The site on this RidA family protein posed a mixed chemical problem. Two glutamates lay among small hydrophobic side chains, with an arginine and a lysine also in the site, so a nanobody had to deal with charges of both signs and with nonpolar surface, spread over a helix, strands and both ends of the chain.

Target sequence: MIERIKGSAPTRSRAVVHNGLVYTVAVSSDKKPDVYLQTRLALEAITRTLSEAGSDKSHILTATMYLADMSKKDDMNRAWDEWVDRNNAPQRACIGATLEGADLIEIVITAAQK

Starting nanobody: QVQLQESGGGLVQAGGSLRLSCAASGGTDRLRTMAWFRQAPGKAREFAAGIYVKSGSTDYEDSVKGRFTISRDNAKNTMYLQMNSLKPEDTAVYYCAAATRLVRRGYYSEERFDYWGKGTQVTVSS

The predicted pose of the binder on its target:
């Protein structure tokens, strides 16, 4: 059975849950041109969505970080390193990409339910 | 504050039927999982049946499968448990429970639920 958590648009789910796995994505709600801030806020949104889906940051399996400007990777890493569960670190990739509008980071997550 | 109130318990002969209700009020928009637990005399409180509020997907403890049916009327914010073919071992206090998250299927334990009713007694005589 597939369960869906609604987002802001009717054509995209904020999260999908199937077979004990959670799939979600986030960008920052604040579009200031600050990679550290946008990363921190996107990670906070992920934390709230994982909790609603019956998961948490200790149960993340994979994280893909889409970063608009790779020269800013150290700022993204600072926000990540402050937030991540060091005892349960996810498999992570960071990939440069053109992002929509003023988004500097987009984070795709697969996690396990608790 | 979410409040849950059970009703519909009582005394019934073996083989009979009862329908329990759980009325939810107070901030119910955030509820995602609801369930019935039961506590037989001298026993721990245990999961009986669960339902996901949005999809209507259900799950049952093995000893009640085929005899109990959980359902929900979203307009009334009321969950139901239809109990058929009742047996003396179904005698218990039945509790309504709710959570603001999707509780993992097959892992319905007490600590995963945030809100509880006070319970309603079901007694099945032989």
């Amino acid at each position: 059975m597939i369960e869906r958590i609604k987002g802001s648009a009717p054509t995209r789910s904020r999260a999908v849950v199937h077979n004990g796995l959670v799939y979600t994505v986030a960008v920052s709600s604040d579009k200031k041109p600050d990679v550290y801030l946008q990363t921190r806020l996107a990670l906070e949104a992920i934390t709230r969505t994982l909790s609603e889906a019956g998961s948490d940051k200790s149960h993340i399996l994979t994280a893909t970080m889409y970063l608009a400007d790779m020269s800013k990777k150290d700022d993204m890493n600072r926000a990540w390193d402050e937030w991540v569960d060091r005892n349960n670190a996810p498999q992570r990739a960071c990939i440069g990409a053109t992002l929509e509008g003023a988004d500097l980071i987009e984070i795709v997550i697969t996690a396990a339910q608790k | 504050q979410v409040q849950l109130q059970e009703s519909g318990g009582g005394l019934v002969q073996a083989g009979g039927s009862l329908r329990l209700s759980c009325a939810a009020s107070g901030g119910t928009d955030r509820l995602r999982t609801m369930a019935w637990f039961r506590q037989a005399p001298g026993k721990a409180r245990e999961f009986a049946a669960g339902i996901y509020v949005k999809s209507g997907s259900t799950d049952y403890e093995d000893s009640v499968k085929g005899r109990f049916t959980i359902s929900r009327d979203n307009a009334k914010n009321t969950m139901y448990l239809q109990m058929n073919s009742l047996k003396p071992e179904d005698t218990a206090v039945y509790y309504c429970a709710a959570a603001t998250r999707l509780v993992r299927r097959g892992y319905y334990s007490e600590e995963r639920f945030d809100y509880w009713g006070k319970g309603t007694q079901v007694t099945v005589s032989s």

All the structures and binding effects below were predicted by computer, and none was measured at the bench. Numbering runs sequentially along each chain rather than by an antibody scheme, and every swap was in the nanobody.

In the starting model, Arg32 of CDR1 formed a salt bridge with the target's helical Glu52, while Tyr52, Ser55 and Ser57 of CDR2 gathered around the target's Glu3, on a strand. CDR3 reached from these two glutamates to the target's C-terminus. This design was the first running best, against which mutants were built and compared until one displaced it.

Arg104 to Thr, in CDR3, ranked far lower. The arginine had rested against the target's Gln113 and hydrogen-bonded to its backbone, whereas the mutant could not be placed reliably on the target. Threonine is short, branched and uncharged, and probably could not replace that long reach.

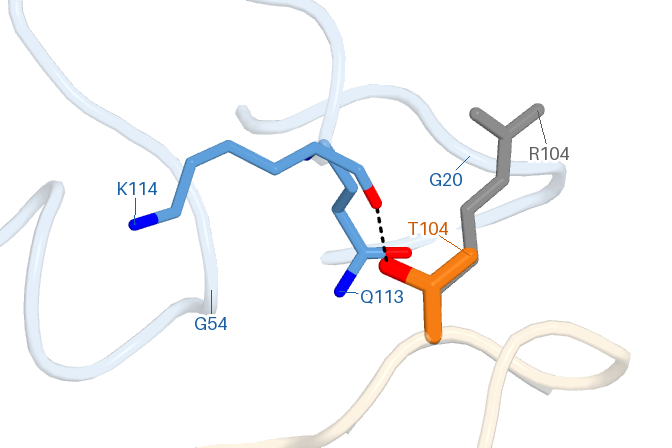
Arg104 to Thr near the target's Gly20, Gly54, Gln113 and Lys114, with the old side chain gray, the new one orange and target residues blue. Dashes in these pictures mark polar contacts in a single prediction; some don't hold up in repeat predictions, and the text doesn't count them.

Arg112 to Ala, further along CDR3, was predicted to be neutral. A hydrogen bond to the backbone of the target's Lys114 disappeared, and alanine made no lasting contact in its place. That bond apparently contributed little, perhaps because water serves a chain end about as well. The running best kept its arginine.

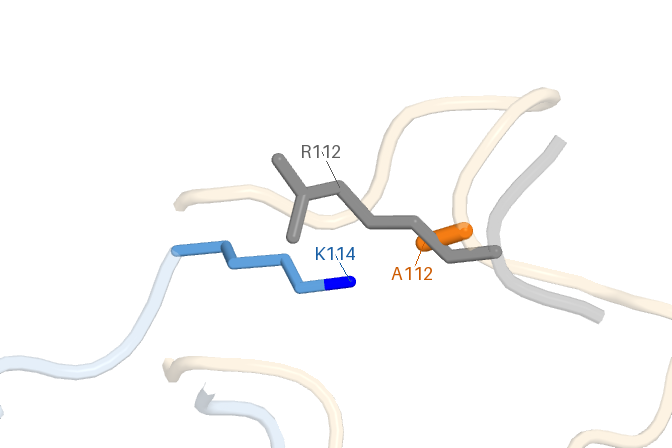
Arg112 to Ala beside the target's Lys114.

With Ser57 to Thr in CDR2, the ranking stayed about level. Serine had touched the target's Met1 and hydrogen-bonded to its Glu3; threonine kept only the Met1 contact. The extra methyl group seemed to be tolerated and the hydrogen bond dispensable, but the swap was not adopted.

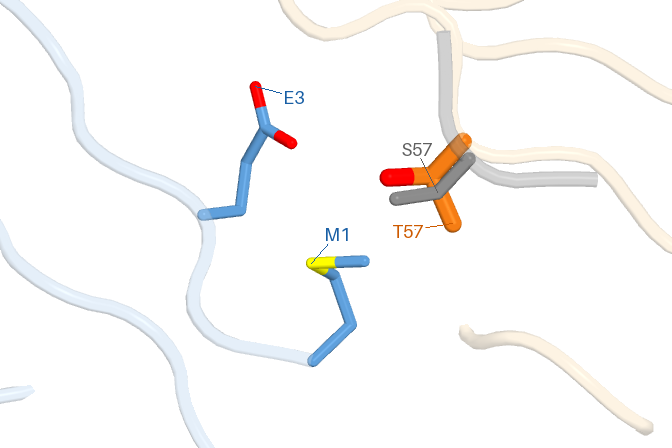
Ser57 to Thr with the target's Met1 and Glu3.

Ser55 to His together with Arg112 to Trp ranked much worse, and left no trustworthy model of the complex. Ser55 of CDR2 had hydrogen-bonded to the target's Glu3, and Arg112 to the backbone of its Lys114. Since alanine had been tolerated at 112, losing that second bond was an unlikely cause. Either new ring might have crowded the interface, and the pair could not show which.

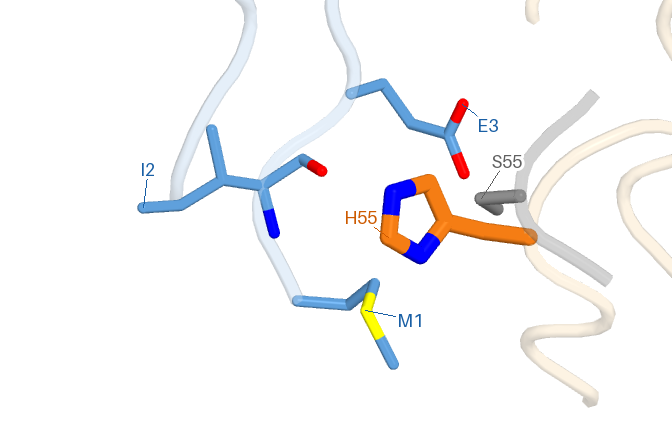
Ser55 to His near the target's Met1, Ile2 and Glu3.

Leu102 to Gly with Arg104 to Met was predicted to be strongly deleterious. Leu102, in CDR3, had lain against the target's Glu3 and Val17 and shared a backbone-to-backbone hydrogen bond with its Glu52. Glycine removed that side chain, while methionine kept much of Arg104's length but not the polar tip suited to the backbone of the target's Gln113. No convincing pose emerged, and either loss could have been responsible.

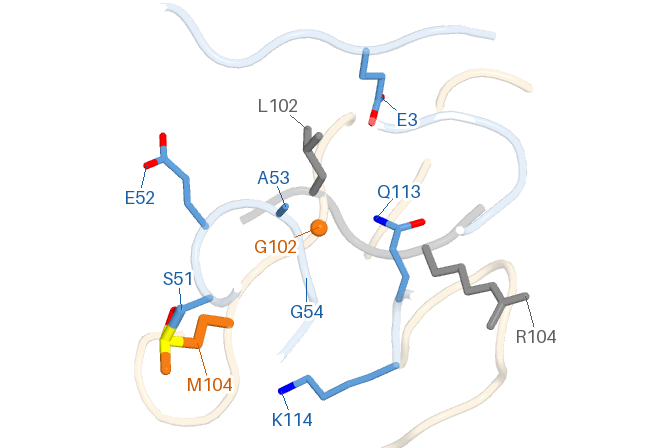
Leu102 to Gly and Arg104 to Met amid the target's Glu3, Glu52, Ala53, Gln113 and Lys114.

Combining Ser55 to Val and Ser57 to Lys made the modelled interface deteriorate sharply. Both serines had offered hydroxyls to the target's Glu3. Valine cannot hydrogen-bond through its side chain, and lysine, although opposite in charge to glutamate, needs far more room than serine. The complex could not be modelled with confidence, so the two effects stayed entangled.

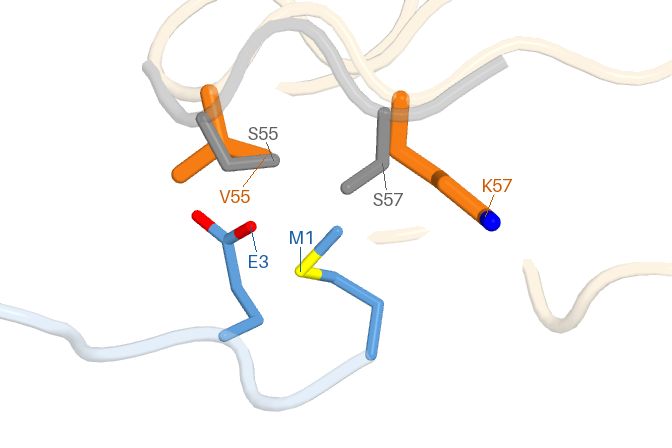
Ser55 to Val and Ser57 to Lys by the target's Met1 and Glu3.

Leu102 to Asn was far inferior by the score, with no dependable placement on the target. Asparagine is close to leucine in size but ends in a polar amide, a poor partner for the target's Val17. The result suggested that this position needed hydrophobic character as well as volume.

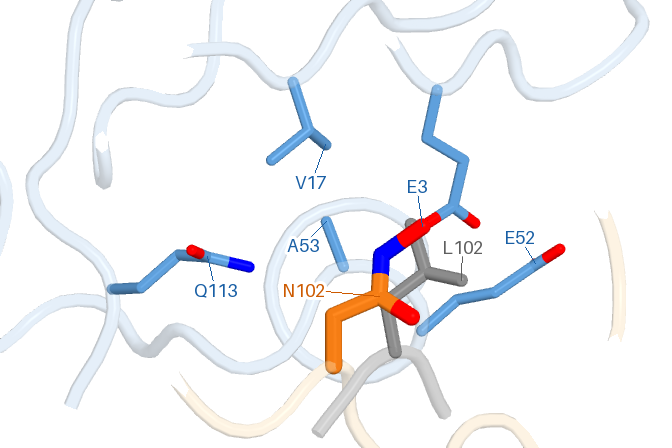
Leu102 to Asn among the target's Glu3, Val17, Glu52, Ala53 and Gln113.

Leu102 to Gly, now on its own, ranked far lower and gave no credible pose. This swap was therefore enough to account for the earlier double mutant, leaving Met104 unjudged. Glycine can still make backbone hydrogen bonds, so the likely costs were the missing contacts with the target's Glu3 and Val17 and a floppier loop.

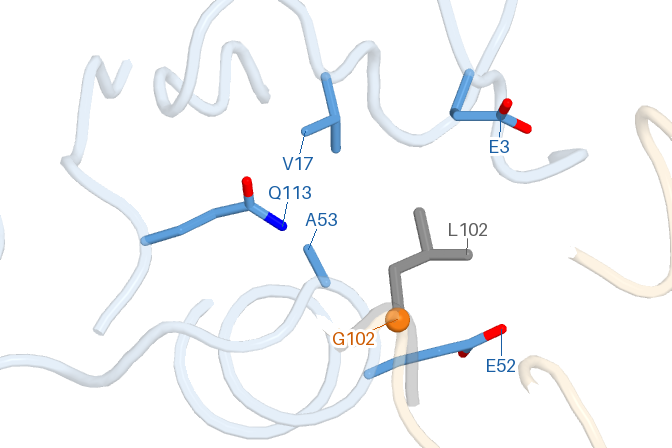
Leu102 to Gly laid onto the earlier design's pose, with the target's Glu3, Val17, Glu52, Ala53 and Gln113.

Arg101 to Met, in CDR3, ranked higher and became the running best. Arginine had leaned on the target's Glu52 and Gly54 without forming a salt bridge, and methionine kept just the Gly54 contact. The shorter contact list did not explain the gain, though a flexible nonpolar chain may have suited this spot better than a charge without a partner. In the new model, the binder's Leu102 lay against the target's Ile5 and Ala53 and added a backbone hydrogen bond to its Gln113, while the binder's Arg104 touched Gln113 without a hydrogen bond.

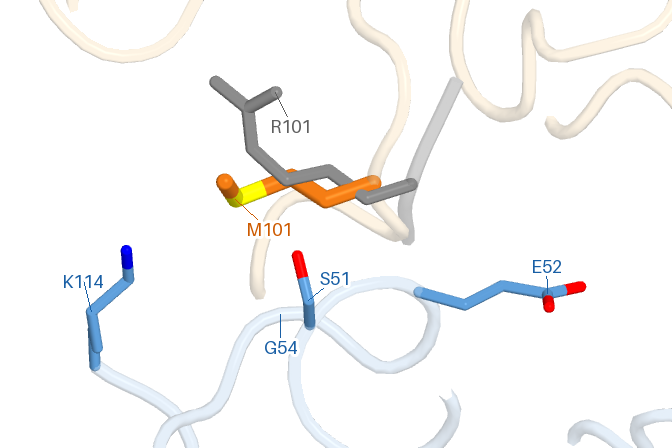
Arg101 to Met near the target's Ser51, Glu52, Gly54 and Lys114.

For Tyr52 to Arg in CDR2, the prediction was strongly deleterious. The tyrosine had packed against the target's Glu3, so a positive charge might have looked attractive, yet the mutant found no reliable pose. The flat, rigid ring probably supplied a fit that a flexible charged chain could not.

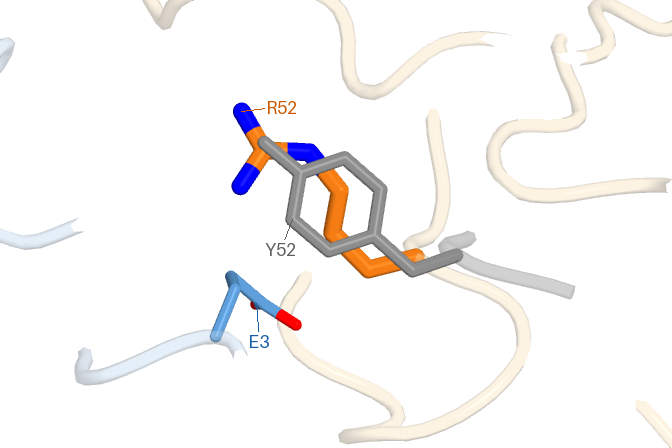
Tyr52 to Arg next to the target's Glu3.

Tyr52 to Glu plus Arg104 to Leu ranked much worse, and its position on the target was uncertain. The first swap put an acid where the ring had met the target's Glu3, inviting repulsion. The second put a shorter, nonpolar group where arginine had met the target's Gln113. Both positions had already proved sensitive, so neither swap could be singled out.

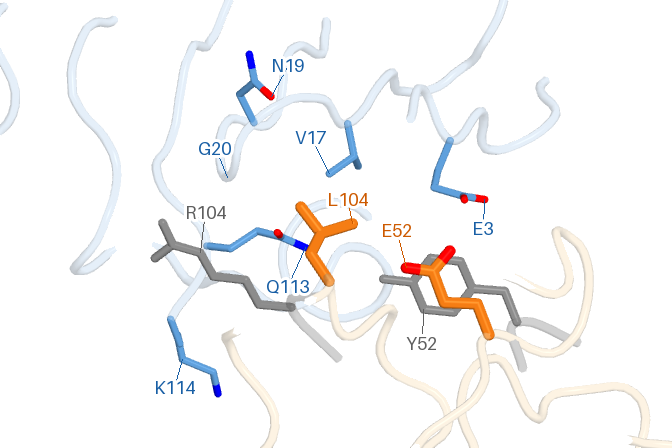
Tyr52 to Glu and Arg104 to Leu with the target's Glu3, Val17, Gly20, Gln113 and Lys114.

Leu102 to Ile paired with Arg105 to Lys, both in CDR3, came out roughly even and was not carried forward. Isoleucine preserved leucine's contacts with the target's Ile5 and Ala53 and both backbone hydrogen bonds, and also reached the target's Glu3. Lysine lost the contact Arg105 had made with the target's Met1, and the binder's Arg32 came close to the like-charged Arg14 of the target. Gains and losses may have cancelled.

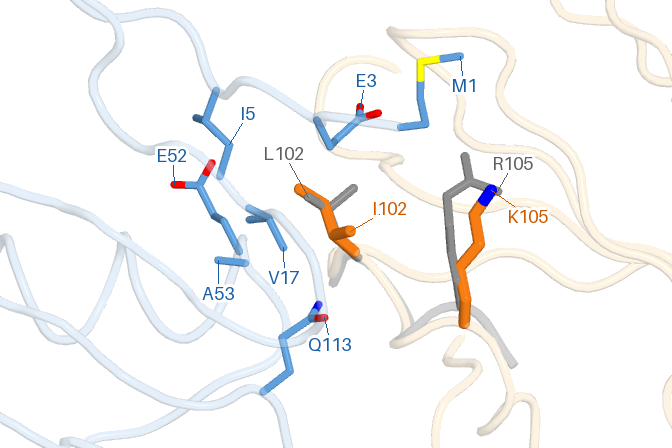
Leu102 to Ile and Arg105 to Lys with the target's Met1, Glu3, Ile5, Val17, Glu52, Ala53 and Gln113.

When Ser55 to Ala was joined with Arg104 to Ile, the modelled interface deteriorated severely and no firm pose remained. Alanine removed the hydroxyl that bonded to the target's Glu3, and isoleucine put a short branched chain opposite the target's Gln113. Isoleucine resembles in shape the threonine that had fared badly there alone, so it could have been sufficient, and the cost of Ala55 stayed unknown.

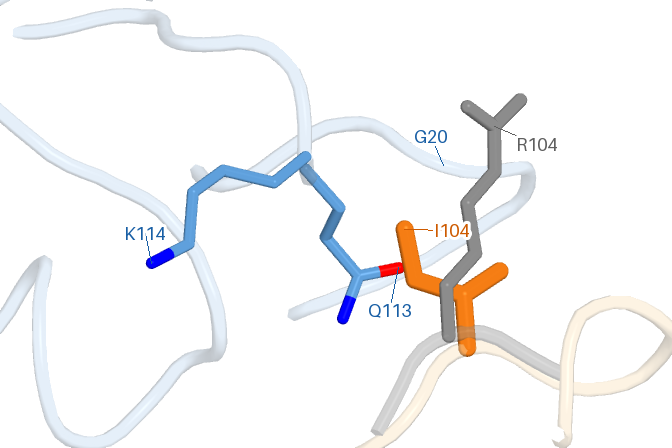
Arg104 to Ile laid onto the earlier design's pose, near the target's Gly20, Gln113 and Lys114.

Arg112 to Tyr ranked lower. The ring settled against the target's Lys114 in place of the hydrogen bond to its backbone. Alanine had given up the same bond without penalty in the starting design, so the problem was more plausibly the bulky aromatic group, which would also fit the poor showing of the pair containing tryptophan.

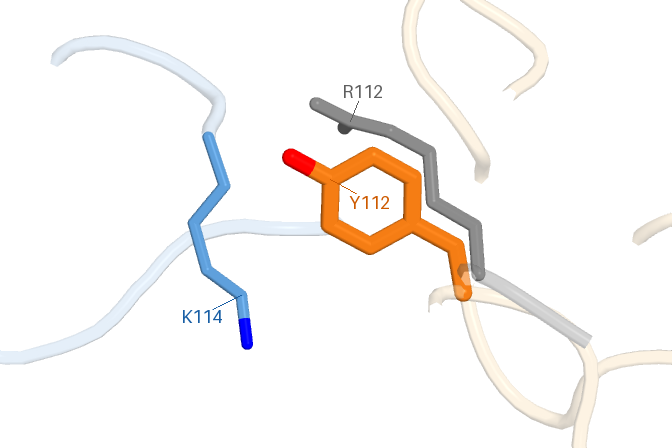
Arg112 to Tyr beside the target's Lys114.

Lys54 to Gly in CDR2, with Thr100 to Lys in CDR3, was predicted to be beneficial, and both swaps entered the running best. The binder's position 54 had no persistent target contact before or after, and position 100 only grazed the target's Glu52 either way. The differences appeared elsewhere: Met101 now touched the target's Glu52, and Arg32 rested on the target's Ile5, while also nearing its positive Arg14. Glycine may have eased the CDR2 turn, or lysine may have felt the glutamate's charge at a distance, but neither was tested alone.

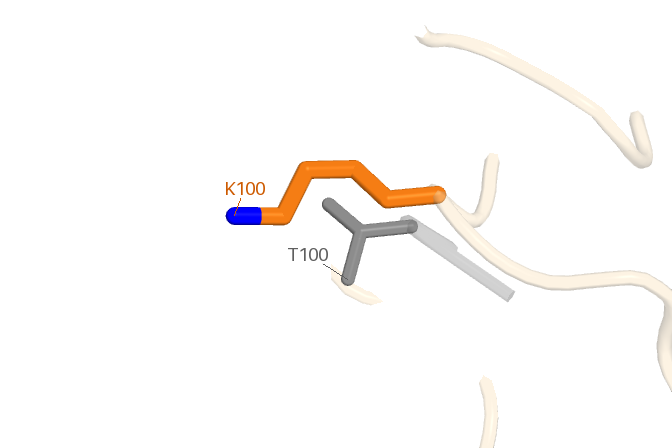
Thr100 to Lys, with no target residue close enough to be drawn.

Leu102 to Ile, this time alone, was superior by the score and was carried forward. Isoleucine held on to leucine's contacts with the target's Ile5, Val17 and Ala53, kept the backbone hydrogen bonds to its Glu52 and Gln113, and added a contact with its Glu3. The gain came even though the binder's Arg105 lost a salt bridge to that same Glu3. Branching next to the backbone may have filled the hydrophobic patch more snugly. The earlier neutral pair had differed at positions 54, 100 and 105, so Lys105 could not be blamed with certainty for masking this benefit.

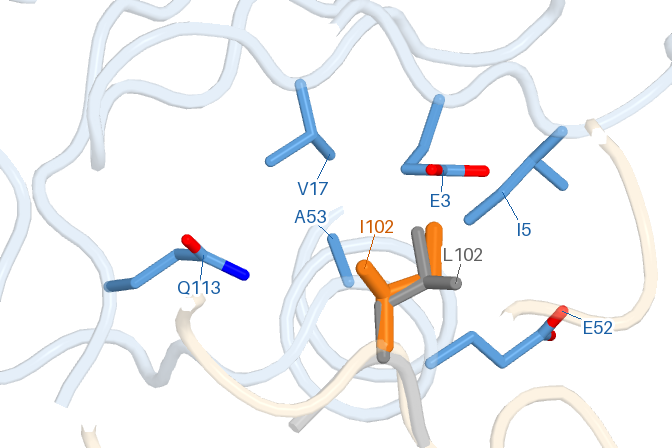
Leu102 to Ile among the target's Glu3, Ile5, Val17, Glu52, Ala53 and Gln113.

Ile102 to Pro ranked far worse, and the complex could no longer be predicted reliably. Proline is nonpolar, but it lacks a backbone NH and constrains the loop. It was probably ill suited to a position that hydrogen-bonded through its backbone to the target's Glu52 and Gln113 while reaching out to its Ile5 and Val17.

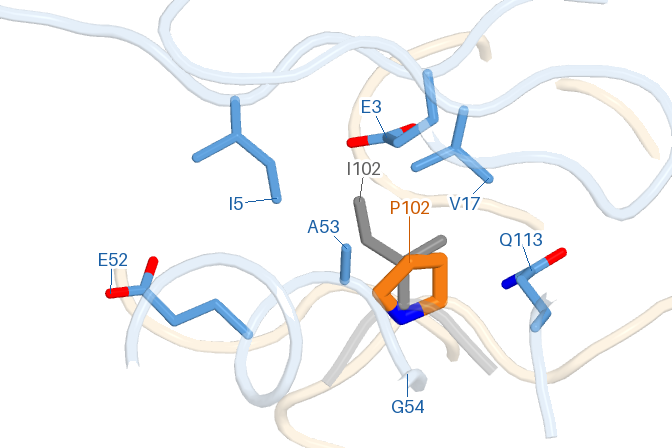
Ile102 to Pro with the target's Glu3, Ile5, Val17, Glu52, Ala53 and Gln113.

Ile102 to Arg was predicted to be highly deleterious and yielded no convincing pose. Even with the target's Glu3 and Glu52 nearby, a long charged chain was presumably a bad match for the patch formed by its Ile5, Val17 and Ala53, in line with the asparagine result.

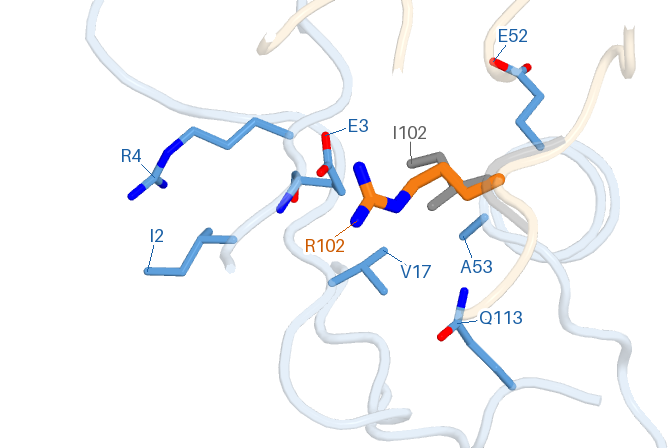
Ile102 to Arg laid onto the earlier design's pose, with the target's Glu3, Arg4, Val17, Glu52, Ala53 and Gln113.

Arg32 to Lys, in CDR1, left the ranking essentially unchanged and was not adopted. Lysine kept the salt bridge to the target's Glu52. It gave up arginine's packing against the target's Ile5 and Glu52, but also escaped the like charge of the target's Arg14, and these effects may have balanced.

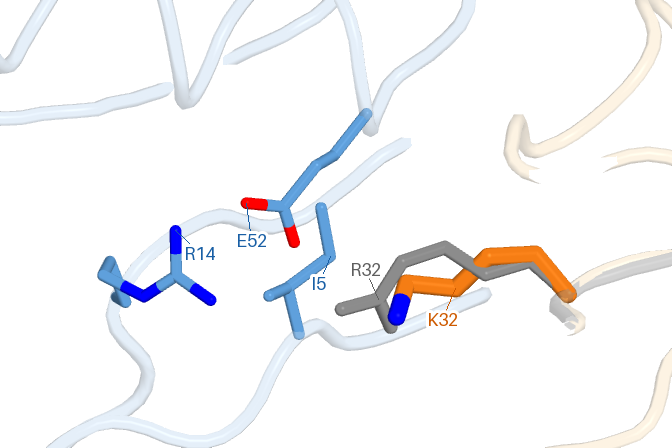
Arg32 to Lys with the target's Ile5, Arg14 and Glu52.

The best design overall carried Lys54 to Gly, Thr100 to Lys, Arg101 to Met and Leu102 to Ile. It ranked far higher than the start, and its interface was predicted with confidence.

Final nanobody: QVQLQESGGGLVQAGGSLRLSCAASGGTDRLRTMAWFRQAPGKAREFAAGIYVGSGSTDYEDSVKGRFTISRDNAKNTMYLQMNSLKPEDTAVYYCAAAKMIVRRGYYSEERFDYWGKGTQVTVSS

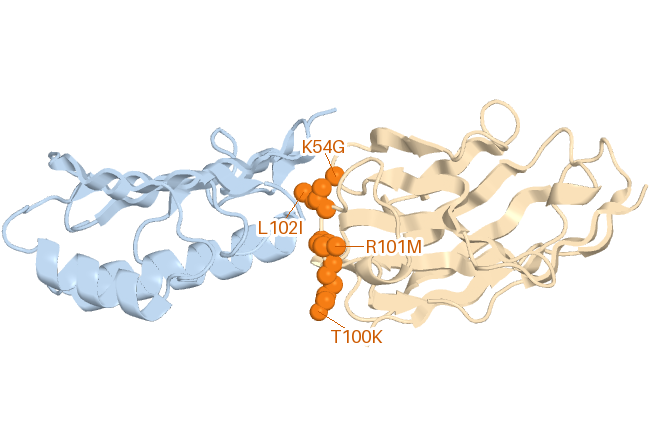
The whole final complex, with the target pale blue, the binder pale orange and the side chains that differ from the start as orange spheres.

Above all, the predictions favored a branched hydrophobic side chain at binder position 102, preferably isoleucine, covering the target's Ile5, Val17 and Ala53 while its backbone bonded to the target's Glu52 and Gln113. Around it, they favored methionine over arginine at 101, arginine at 104 against the target's Gln113, tyrosine at 52 against its Glu3, and either arginine or lysine at 32 for the salt bridge to its Glu52. Gly54 and Lys100 in the binder were supported only as a pair. Ser55 looked worth keeping for its bond to the target's Glu3, although it was never changed alone, whereas position 57 tolerated threonine and position 112 alanine.

The choices to avoid were glycine, proline, asparagine or arginine at 102, a short branched residue at 104 and an aromatic ring at 112. The target's glutamates were not reason enough to add positive charge, since arginine at binder position 52 or 102 was predicted to be far worse than the uncharged side chain it replaced.